The binder covers a largely helical patch of a response regulator transcription factor from Micromonospora, where charged side chains lie among small nonpolar ones.

Target sequence: EWEQVRQAHAELRGLLRRIDDPELRDRLDAVADRLVGAVNRPEGGATVPSTLSPRETDVLACVALGCTNADVADQLGLRPETVKSYLRSAMRKLGAHTRLEVVVAARRAGLLP

The starting binder is a nanobody, and numbering runs sequentially along each chain, with no antibody scheme.

Starting sequence: QVKLEESGGGSVQTGGSLRLTCAASGRNSRALDRGWFRQAPGKEREFVSGISFIGYWTGYADSVKGRFTISRDNAKNTVDLQMNSLKPEDTAIYYCAAAKNGYELTRPEEYDYWGQGTQVTVSS

Co-folded model of the target and the binder:
């Protein structure tokens, strides 16, 4: 149920703020985002969902402008592995298998500027 | 340590405009998602608008959509809220907020840092 999932996600994010290791916290944040994204998928499989998260939107917009994962990681203060996790989450949400496909799908869905 | 400072509040008549600015300073203050919340007397604090760190994601409460515009200037480390067509219902203390890794920027518990607030008063 969505209310329970949102409550659990909020609790997890509260606990993550207590983690002192910023790299571990970033990785756990990305995992939490993927779990919420997987639960939020529309019924019926790979059909494009309605929303990207704020971080997924920033990541995809940068990729659409030609940024590498390292470029995005530097701009967002993240590790490259965390950027990859955001990309995989966006790809899963949009039913895409490549960087080019995910950008095209996001633009078609009106999710990028 | 991140510090947030609001400015631009004040009094205006119905239909008027105000521009709020939130300046962030301090160590690690530049890689943050930002948001505006407001609280009227006797009411709970409510989300007004949010913007992702790079700025490609923006969000608005339904009550302000089409009237308010959020923007950011990462070189100046500021976020602005342009408030047009103001109504008496917009009267509140407006708070800026910042989040390190906000997933759902409409929720106040996602935000790690808060400003002191600035009063906006819209008279009939």
């Amino acid at each position: 149920e969505w209310e329970q999932v949102r409550q659990a996600h909020a609790e997890l994010r509260g606990l993550l703020r207590r983690i002192d290791d910023p790299e571990l916290r970033d990785r756990l944040d990305a995992v939490a985002d993927r779990l919420v994204g997987a639960v939020n998928r529309p019924e019926g499989g790979a059909t494009v969902p309605s929303t990207l998260s704020p971080r997924e939107t920033d990541v995809l917009a940068c990729v659409a402008l030609g940024c590498t994962n390292a470029d995005v990681a530097d701009q967002l203060g993240l590790r490259p592995e965390t950027v990859k996790s955001y990309l995989r989450s966006a790809m899963r949400k949009l039913g895409a298998h490549t960087r080019l496909e995910v950008v095209v799908a996001a633009r078609r869905a009106g999710l990028l500027p | 340590q991140v510090k947030l400072e609001e400015s631009g509040g004040g009094s205006v008549q119905t239909g008027g405009s105000l521009r709020l600015t939130c300046a962030a300073s301090g160590r690690n203050s530049r890689a943050l998602d930002r948001g505006w919340f407001r609280q009227a007397p006797g009411k709970e604090r409510e989300f007004v608008s949010g913007i992702s760190f790079i700025g490609y994601w923006t969000g608005y409460a339904d009550s302000v959509k089409g009237r308010f515009t959020i923007s950011r200037d990462n070189a100046k480390n500021t976020v602005d809220l342009q408030m047009n067509s103001l109504k008496p219902e917009d009267t509140a203390i407006y708070y800026c907020a910042a989040a390190k890794n906000g997933y759902e920027l409409t929720r106040p518990e996602e935000y790690d840092y808060w400003g002191q607030g600035t009063q906006v008063t819209v008279s009939s």

All structures and effects on binding here are computed, with nothing measured. Each trial makes replacements in the template, the best design so far.

## Trial 1

Q: Binder Y103, in CDR3, lies against target H9, R13, D33 and S53. What does Y103->S do?

A: Predicted affinity holds steady, and the template stays. Serine only grazes target S53 and P54, so the ring's contacts appear dispensable.

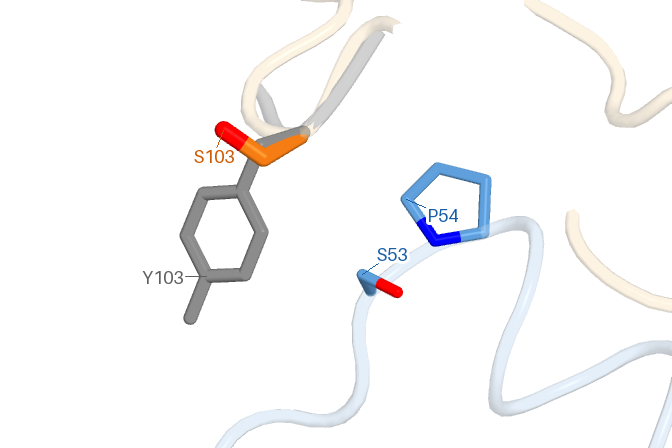
Y103->S near target S53 and P54, with the old side chain gray, the new one orange and target residues blue. In every panel, a dashed line is a polar contact in that particular model; only those that persist from model to model count as bonds in the text.

## Trial 2

Q: Binder A31 grazes target R55 and L76, Y56 contacts target D58, A61 and P113, and R107 sits near the like-charged target R6. What follows from A31->T/Y56->G/Y103->H/R107->D?

A: The set is predicted to diminish binding and is dropped. No reliable pose emerges. Losing the Y56 ring may matter, but no replacement can be singled out.

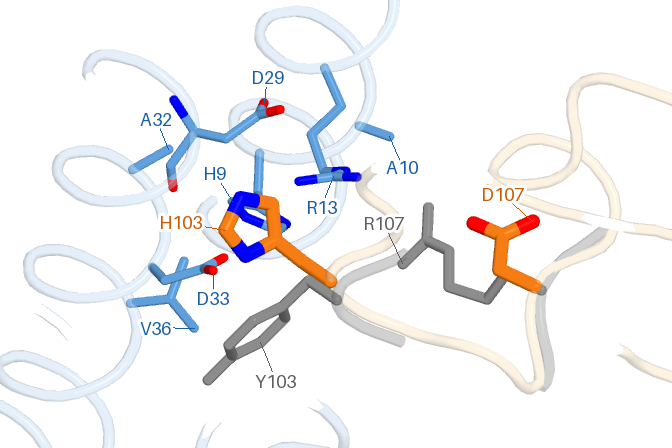
Y103->H/R107->D overlaid near target H9, R13 and D33.

## Trial 3

Q: In CDR2, binder Y56 rests on target D58, A61 and P113, and its backbone hydrogen-bonds to D58. How does Y56->F fare?

A: Predicted affinity is about the same, so tyrosine stays. Phenylalanine keeps those contacts and adds target L65, suggesting the hydroxyl contributes little.

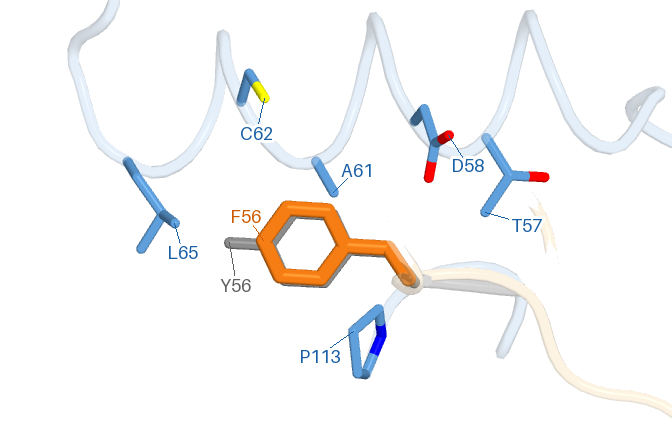
Y56->F with target D58, A61, L65 and P113.

## Trial 4

Q: Binder N101, in CDR3, has a backbone hydrogen bond with target R13. What happens with N101->D?

A: Predicted binding scarcely moves, and the template stands. Aspartate hydrogen-bonds to target Y86 instead, and binder Y103 gains a bond to target K93, apparently an even trade.

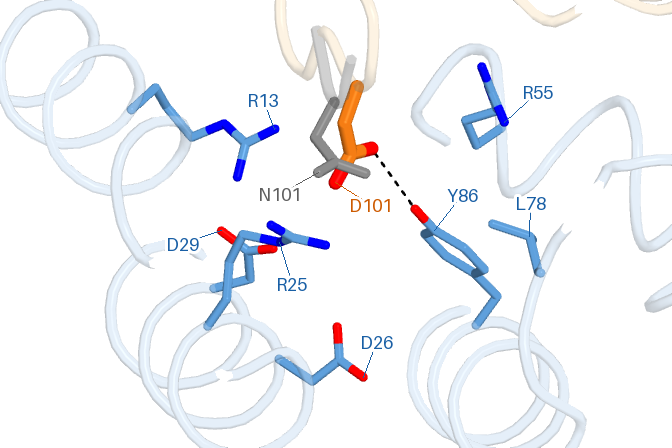
N101->D with target R13, R55 and Y86.

## Trial 5

Q: Binder S52 and F53 both hydrogen-bond to target D58, with S52 touching target P54 and F53 target Q75 and L76. What comes of S52->L/F53->A/N101->Y/Y103->F?

A: Predicted affinity decreases, and the variant is set aside without a trustworthy pose. Leucine cannot make serine's side-chain hydrogen bond, one possible cause among several.

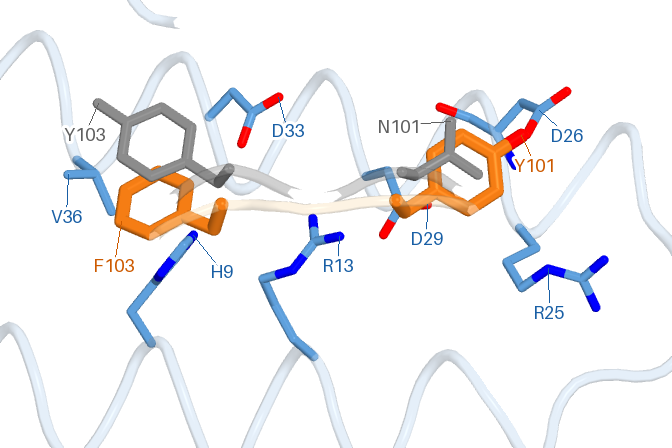
Y103->F/N101->Y overlaid near target H9, R13 and D29.

## Trial 6

Q: Binder A31, in CDR1, only brushes target R55 and L76. What is the effect of A31->Y?

A: It is predicted to boost binding and enters the template. Tyrosine lies against target L76 and G77 and makes a backbone hydrogen bond with target R55, while binder E110 gains a salt bridge to target R17. The ring probably covers surface that alanine could not reach.

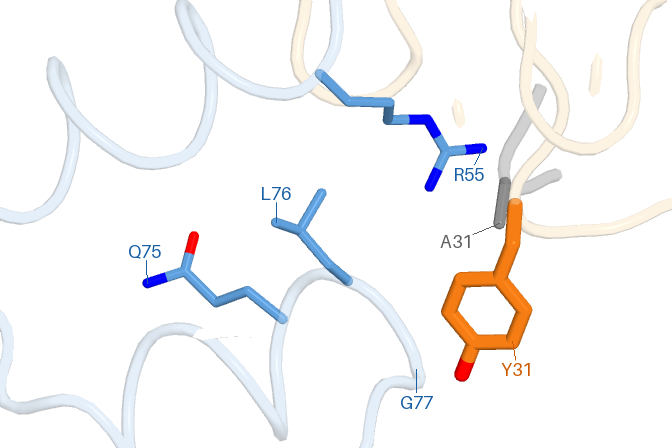
A31->Y with target R55, L76 and G77.

## Trial 7

Q: Binder Y31 covers target L76 and G77, I54 touches target D58, Q75 and L76, Y56 rests on target A61, and E110 pairs with target R17. How does Y31->A/I54->F/Y56->K/E110->Y compare?

A: Predicted affinity decreases sharply, and none is kept. The model finds no dependable pose. Undoing the gain at 31 plausibly contributes, though the other effects cannot be separated.

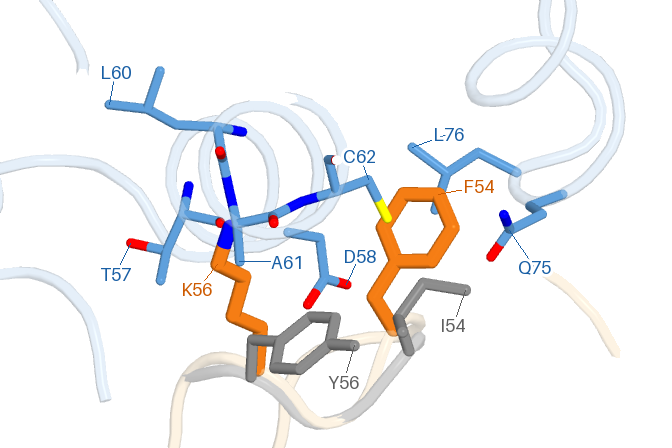
I54->F/Y56->K overlaid near target D58, A61 and L76.

## Trial 8

Q: Binder I54, in CDR2, sits against target D58, Q75 and L76, its backbone bonded to D58. What does I54->L do?

A: Predicted affinity increases greatly, and this becomes the template. Leucine keeps the backbone bond and touches D58 and L76, while binder F53 leaves L76 and binder G55 loses its bond to D58. These contacts do not explain the gain; branching farther from the backbone may simply fit better.

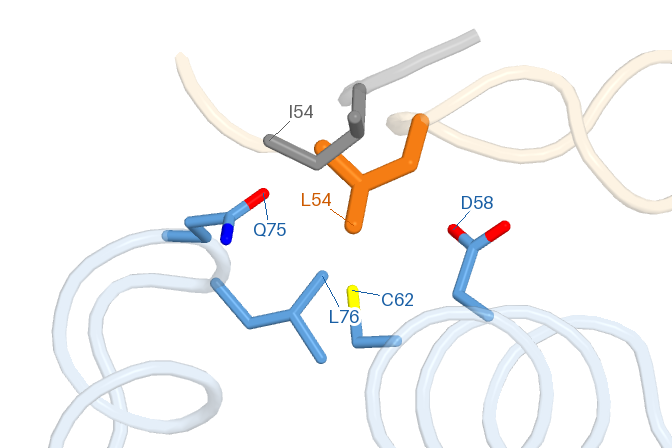
I54->L with target D58, C62, Q75 and L76.

## Trial 9

Q: Binder G55 grazes target D58, G102 target R13 and P54, and R107 target A10, while E104 has no lasting contact. What results from G55->P/G102->L/E104->K/R107->I?

A: The combination is predicted to diminish binding severely and is discarded. No credible pose is found. Glycine permits backbone shapes that proline and leucine resist, so the loops may be distorted.

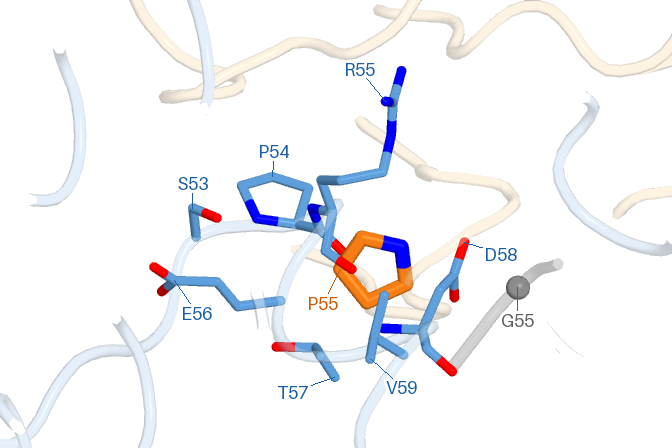
G55->P overlaid near target P54, T57 and D58.

## Trial 10

Q: Binder F53 bonds to target D58 through its backbone. N101 now bonds to target R13, D29, R55 and Y86, Y103 lies on target H9, R13, D33 and S53, and E104 is free. What about F53->V/N101->D/Y103->E/E104->T?

A: Predicted affinity increases, and all four join the template. V53 keeps the backbone bond and touches target L76, D101 bonds to and rests on target Y86, E103 forms a salt bridge with target K93, and T104 brushes target P54. Binder E109 and D112 let go of target R17. CDR3 may be better seated, but the credit cannot be divided.

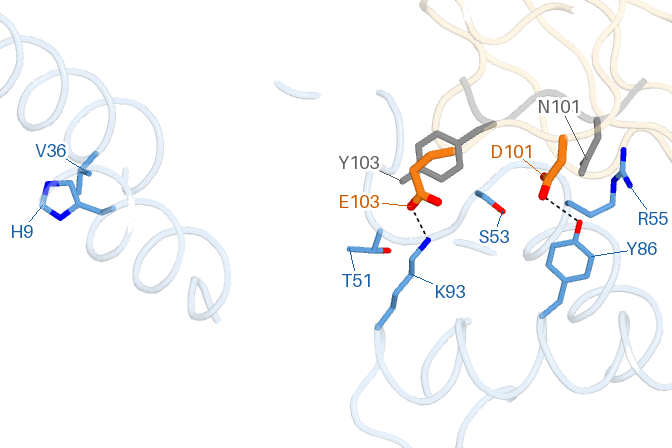
Y103->E/N101->D with target R55, Y86 and K93.

## Trial 11

Q: Binder L105, in CDR3, rests on target P54. How does L105->E fare?

A: Predicted affinity decreases, so leucine stays. Glutamate still touches P54, and binder E110 and D112 gain salt bridges to target R17 and R18. Even so, a charge is probably a poor partner for proline's nonpolar ring.

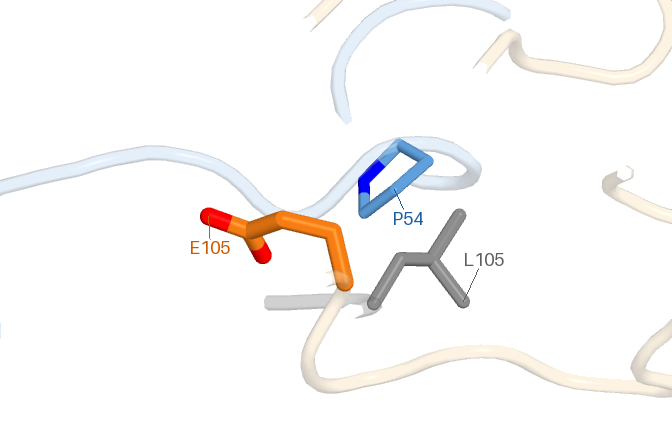
L105->E overlaid beside target P54.

## Trial 12

Q: Binder Y31 and L54 share target Q75 and L76, with L54 also on target D58. A99 grazes target R55, which bonds to the backbone of binder K100. What does Y31->F/L54->E/A99->P/K100->L do?

A: A large drop in affinity is predicted, with no convincing pose, and the template is retained. Glutamate at 54 would put a negative charge beside target D58, a likely but unisolated cause.

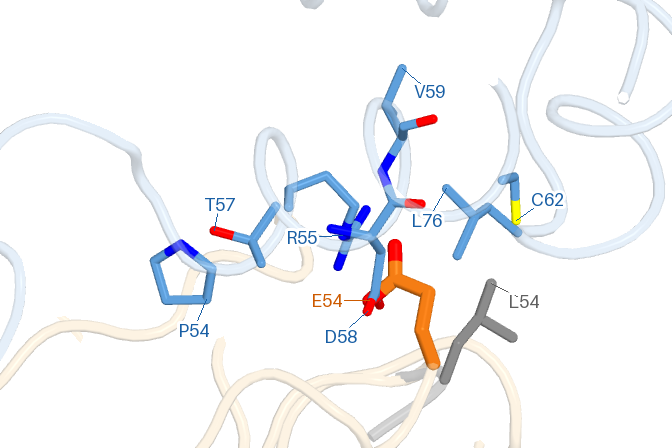
L54->E overlaid near target D58, C62 and L76.

## Trial 13

Q: Binder Y31 covers target Q75 to G77, Y56 touches target D58, A61 and P113, D101 holds target Y86, and E103 pairs with target K93. What follows from Y31->G/Y56->V/D101->T/E103->Y?

A: These are predicted to diminish binding greatly and are left behind. G31 hardly reaches the target, V56 touches target T57 and A61 but misses P113, T101 loses Y86, and Y103 turns to target D29. Removing two rings may well uncover useful surface, though the blame is shared.

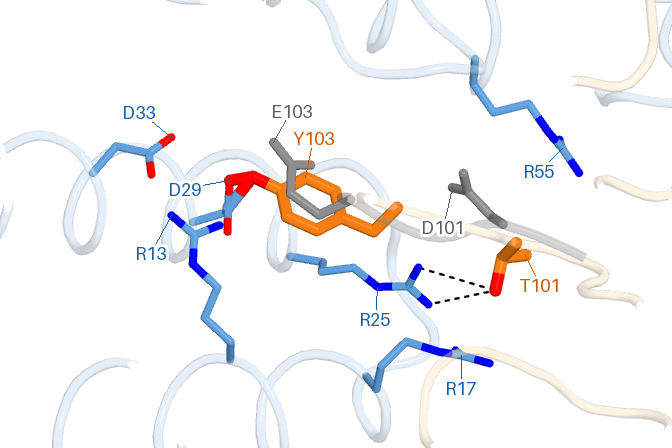
E103->Y/D101->T overlaid near target R13, D29 and R55.

## Trial 14

Q: Binder A99, in CDR3, is in faint contact with target R55. What happens with A99->Q?

A: Predicted affinity decreases, and alanine is kept. Glutamine only skims target P54, and binder D33 loses its salt bridge to target R55. The longer side chain may disturb that pair.

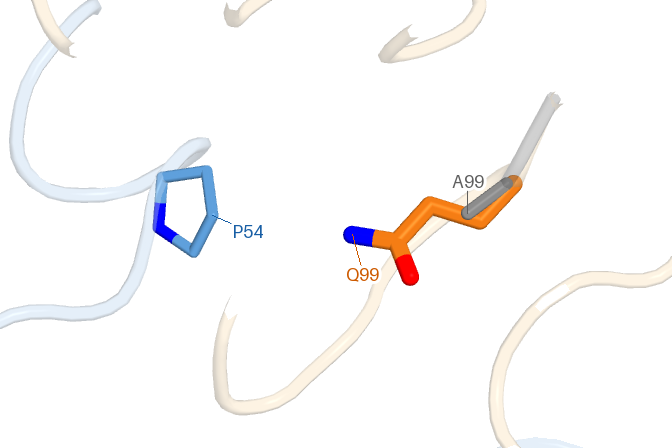
A99->Q overlaid beside target P54.

## Trial 15

Q: Binder Y31 and L54 both lie on target Q75 and L76, while A99 and K100 adjoin target R55. How does Y31->H/L54->F/A99->L/K100->Q compare?

A: Predicted affinity decreases steeply, and the template is unchanged. H31 bonds to target R55 and Q75, F54 adds target C62, and L99 and Q100 keep the old contacts, while binder D101 stops resting on target Y86. The contacts hardly explain so large a loss, though extra bulk at 54 or 99 might.

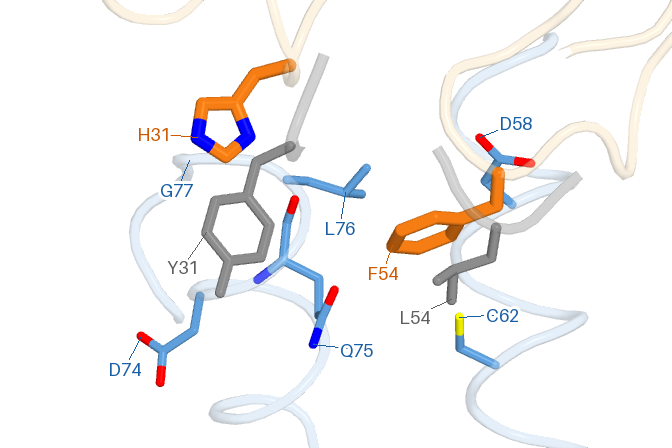
L54->F/Y31->H with target D58, C62, Q75 and L76.

## Trial 16

Q: Binder S52, in CDR2, touches target P54 and hydrogen-bonds to target D58. What is the effect of S52->V?

A: It is predicted to diminish binding greatly, so serine remains. Valine presses on P54 and D58 without that bond, the pose shifts, and binder E103 loses target K93. The carboxylate of D58 probably needs a small polar partner here.

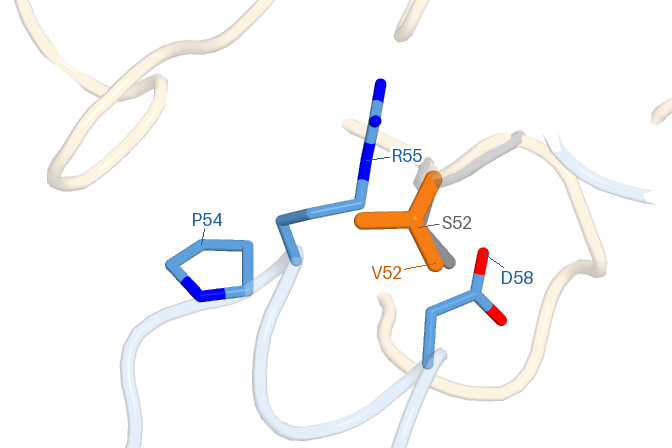
S52->V overlaid near target P54, R55 and D58.

## Trial 17

Q: Binder E103 forms a salt bridge with target K93. What does reversing the charge with E103->R do?

A: Predicted affinity is essentially unchanged, and glutamate stays. Arginine pairs with target D26 and D33 and touches target D29, which may offset the lost bridge.

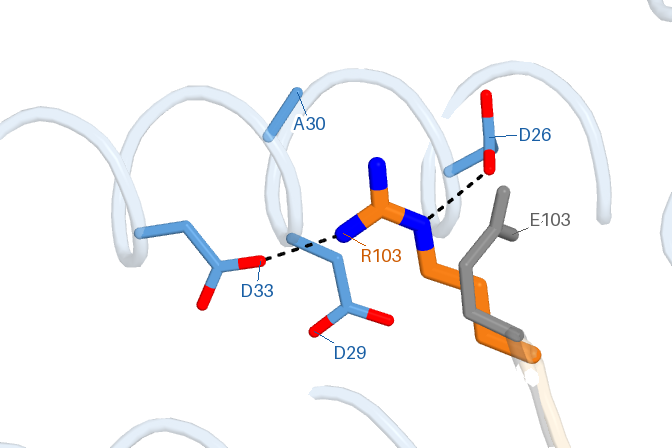
E103->R overlaid near target D26, D29 and D33.

## Trial 18

Q: Starting from the same bridge to target K93, how does E103->K fare?

A: Predicted binding stays level, as does the template. Lysine pairs with target D29 but sits near the like-charged target R13. With partners of both charges in reach, position 103 seems permissive.

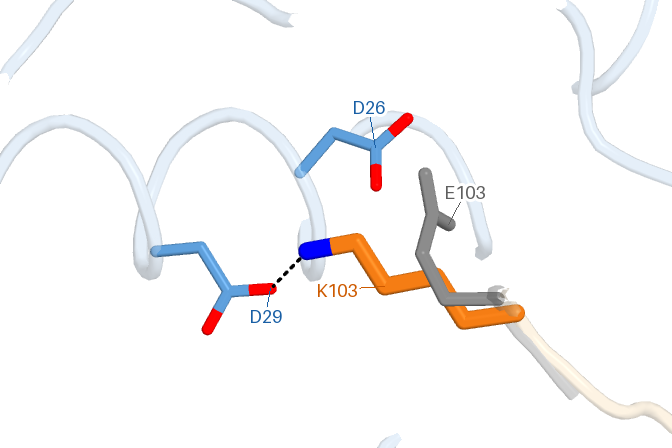
E103->K overlaid near target D26 and D29.

## Trial 19

Q: Binder V53 touches target L76 and bonds through its backbone to target D58. What comes of V53->E?

A: Predicted affinity decreases markedly, and valine is retained. Glutamate keeps both contacts and gains a salt bridge to target R55, but binder E103 loses target K93 and D101 no longer rests on target Y86. A charge beside the acidic D58 and nonpolar L76 probably costs more than the bridge returns.

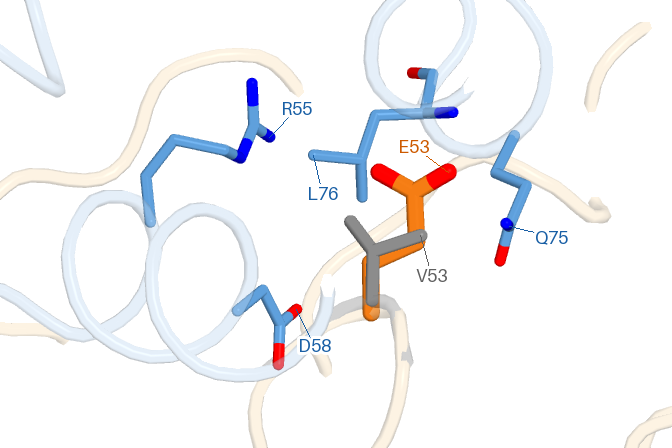
V53->E with target R55, D58, Q75 and L76.

## The resulting design

The best design comes from trial 10 and carries A31->Y/F53->V/I54->L/N101->D/Y103->E/E104->T. Its modelled interface is confident, and its predicted affinity is far above the start's.

Final sequence: QVKLEESGGGSVQTGGSLRLTCAASGRNSRYLDRGWFRQAPGKEREFVSGISVLGYWTGYADSVKGRFTISRDNAKNTVDLQMNSLKPEDTAIYYCAAAKDGETLTRPEEYDYWGQGTQVTVSS

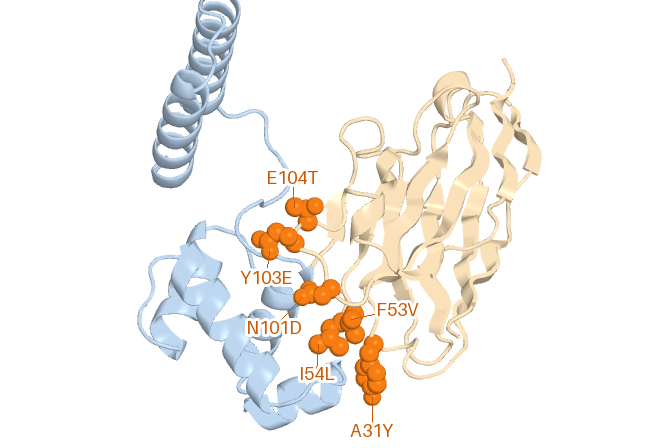
The whole complex, with the target pale blue, the binder pale orange and side chains that differ from the start as orange spheres.

## What the target wants

The predictions favor a CDR2 built around target D58, with a serine hydrogen bond from binder 52 and backbone bonds from 53, 54 and 56. Around that polar center they favor nonpolar cover: leucine at binder 54 and an uncharged side chain at 53 against target L76, tyrosine at 31 over target Q75 to G77, and tyrosine or phenylalanine at 56 against target A61 and P113. Binder L105 and W57 cover target P54, although W57 is untested.

A small residue at binder 99 appears to preserve the salt bridge between binder D33 and target R55. Binder D101 meets target Y86 but makes no predicted difference when introduced alone, and position 103 accepts either charge.

The predictions disfavor glutamate at binder 53 or 105, valine at 52 and glutamine at 99. New salt bridges do not make up for a charge placed against this target's nonpolar surface.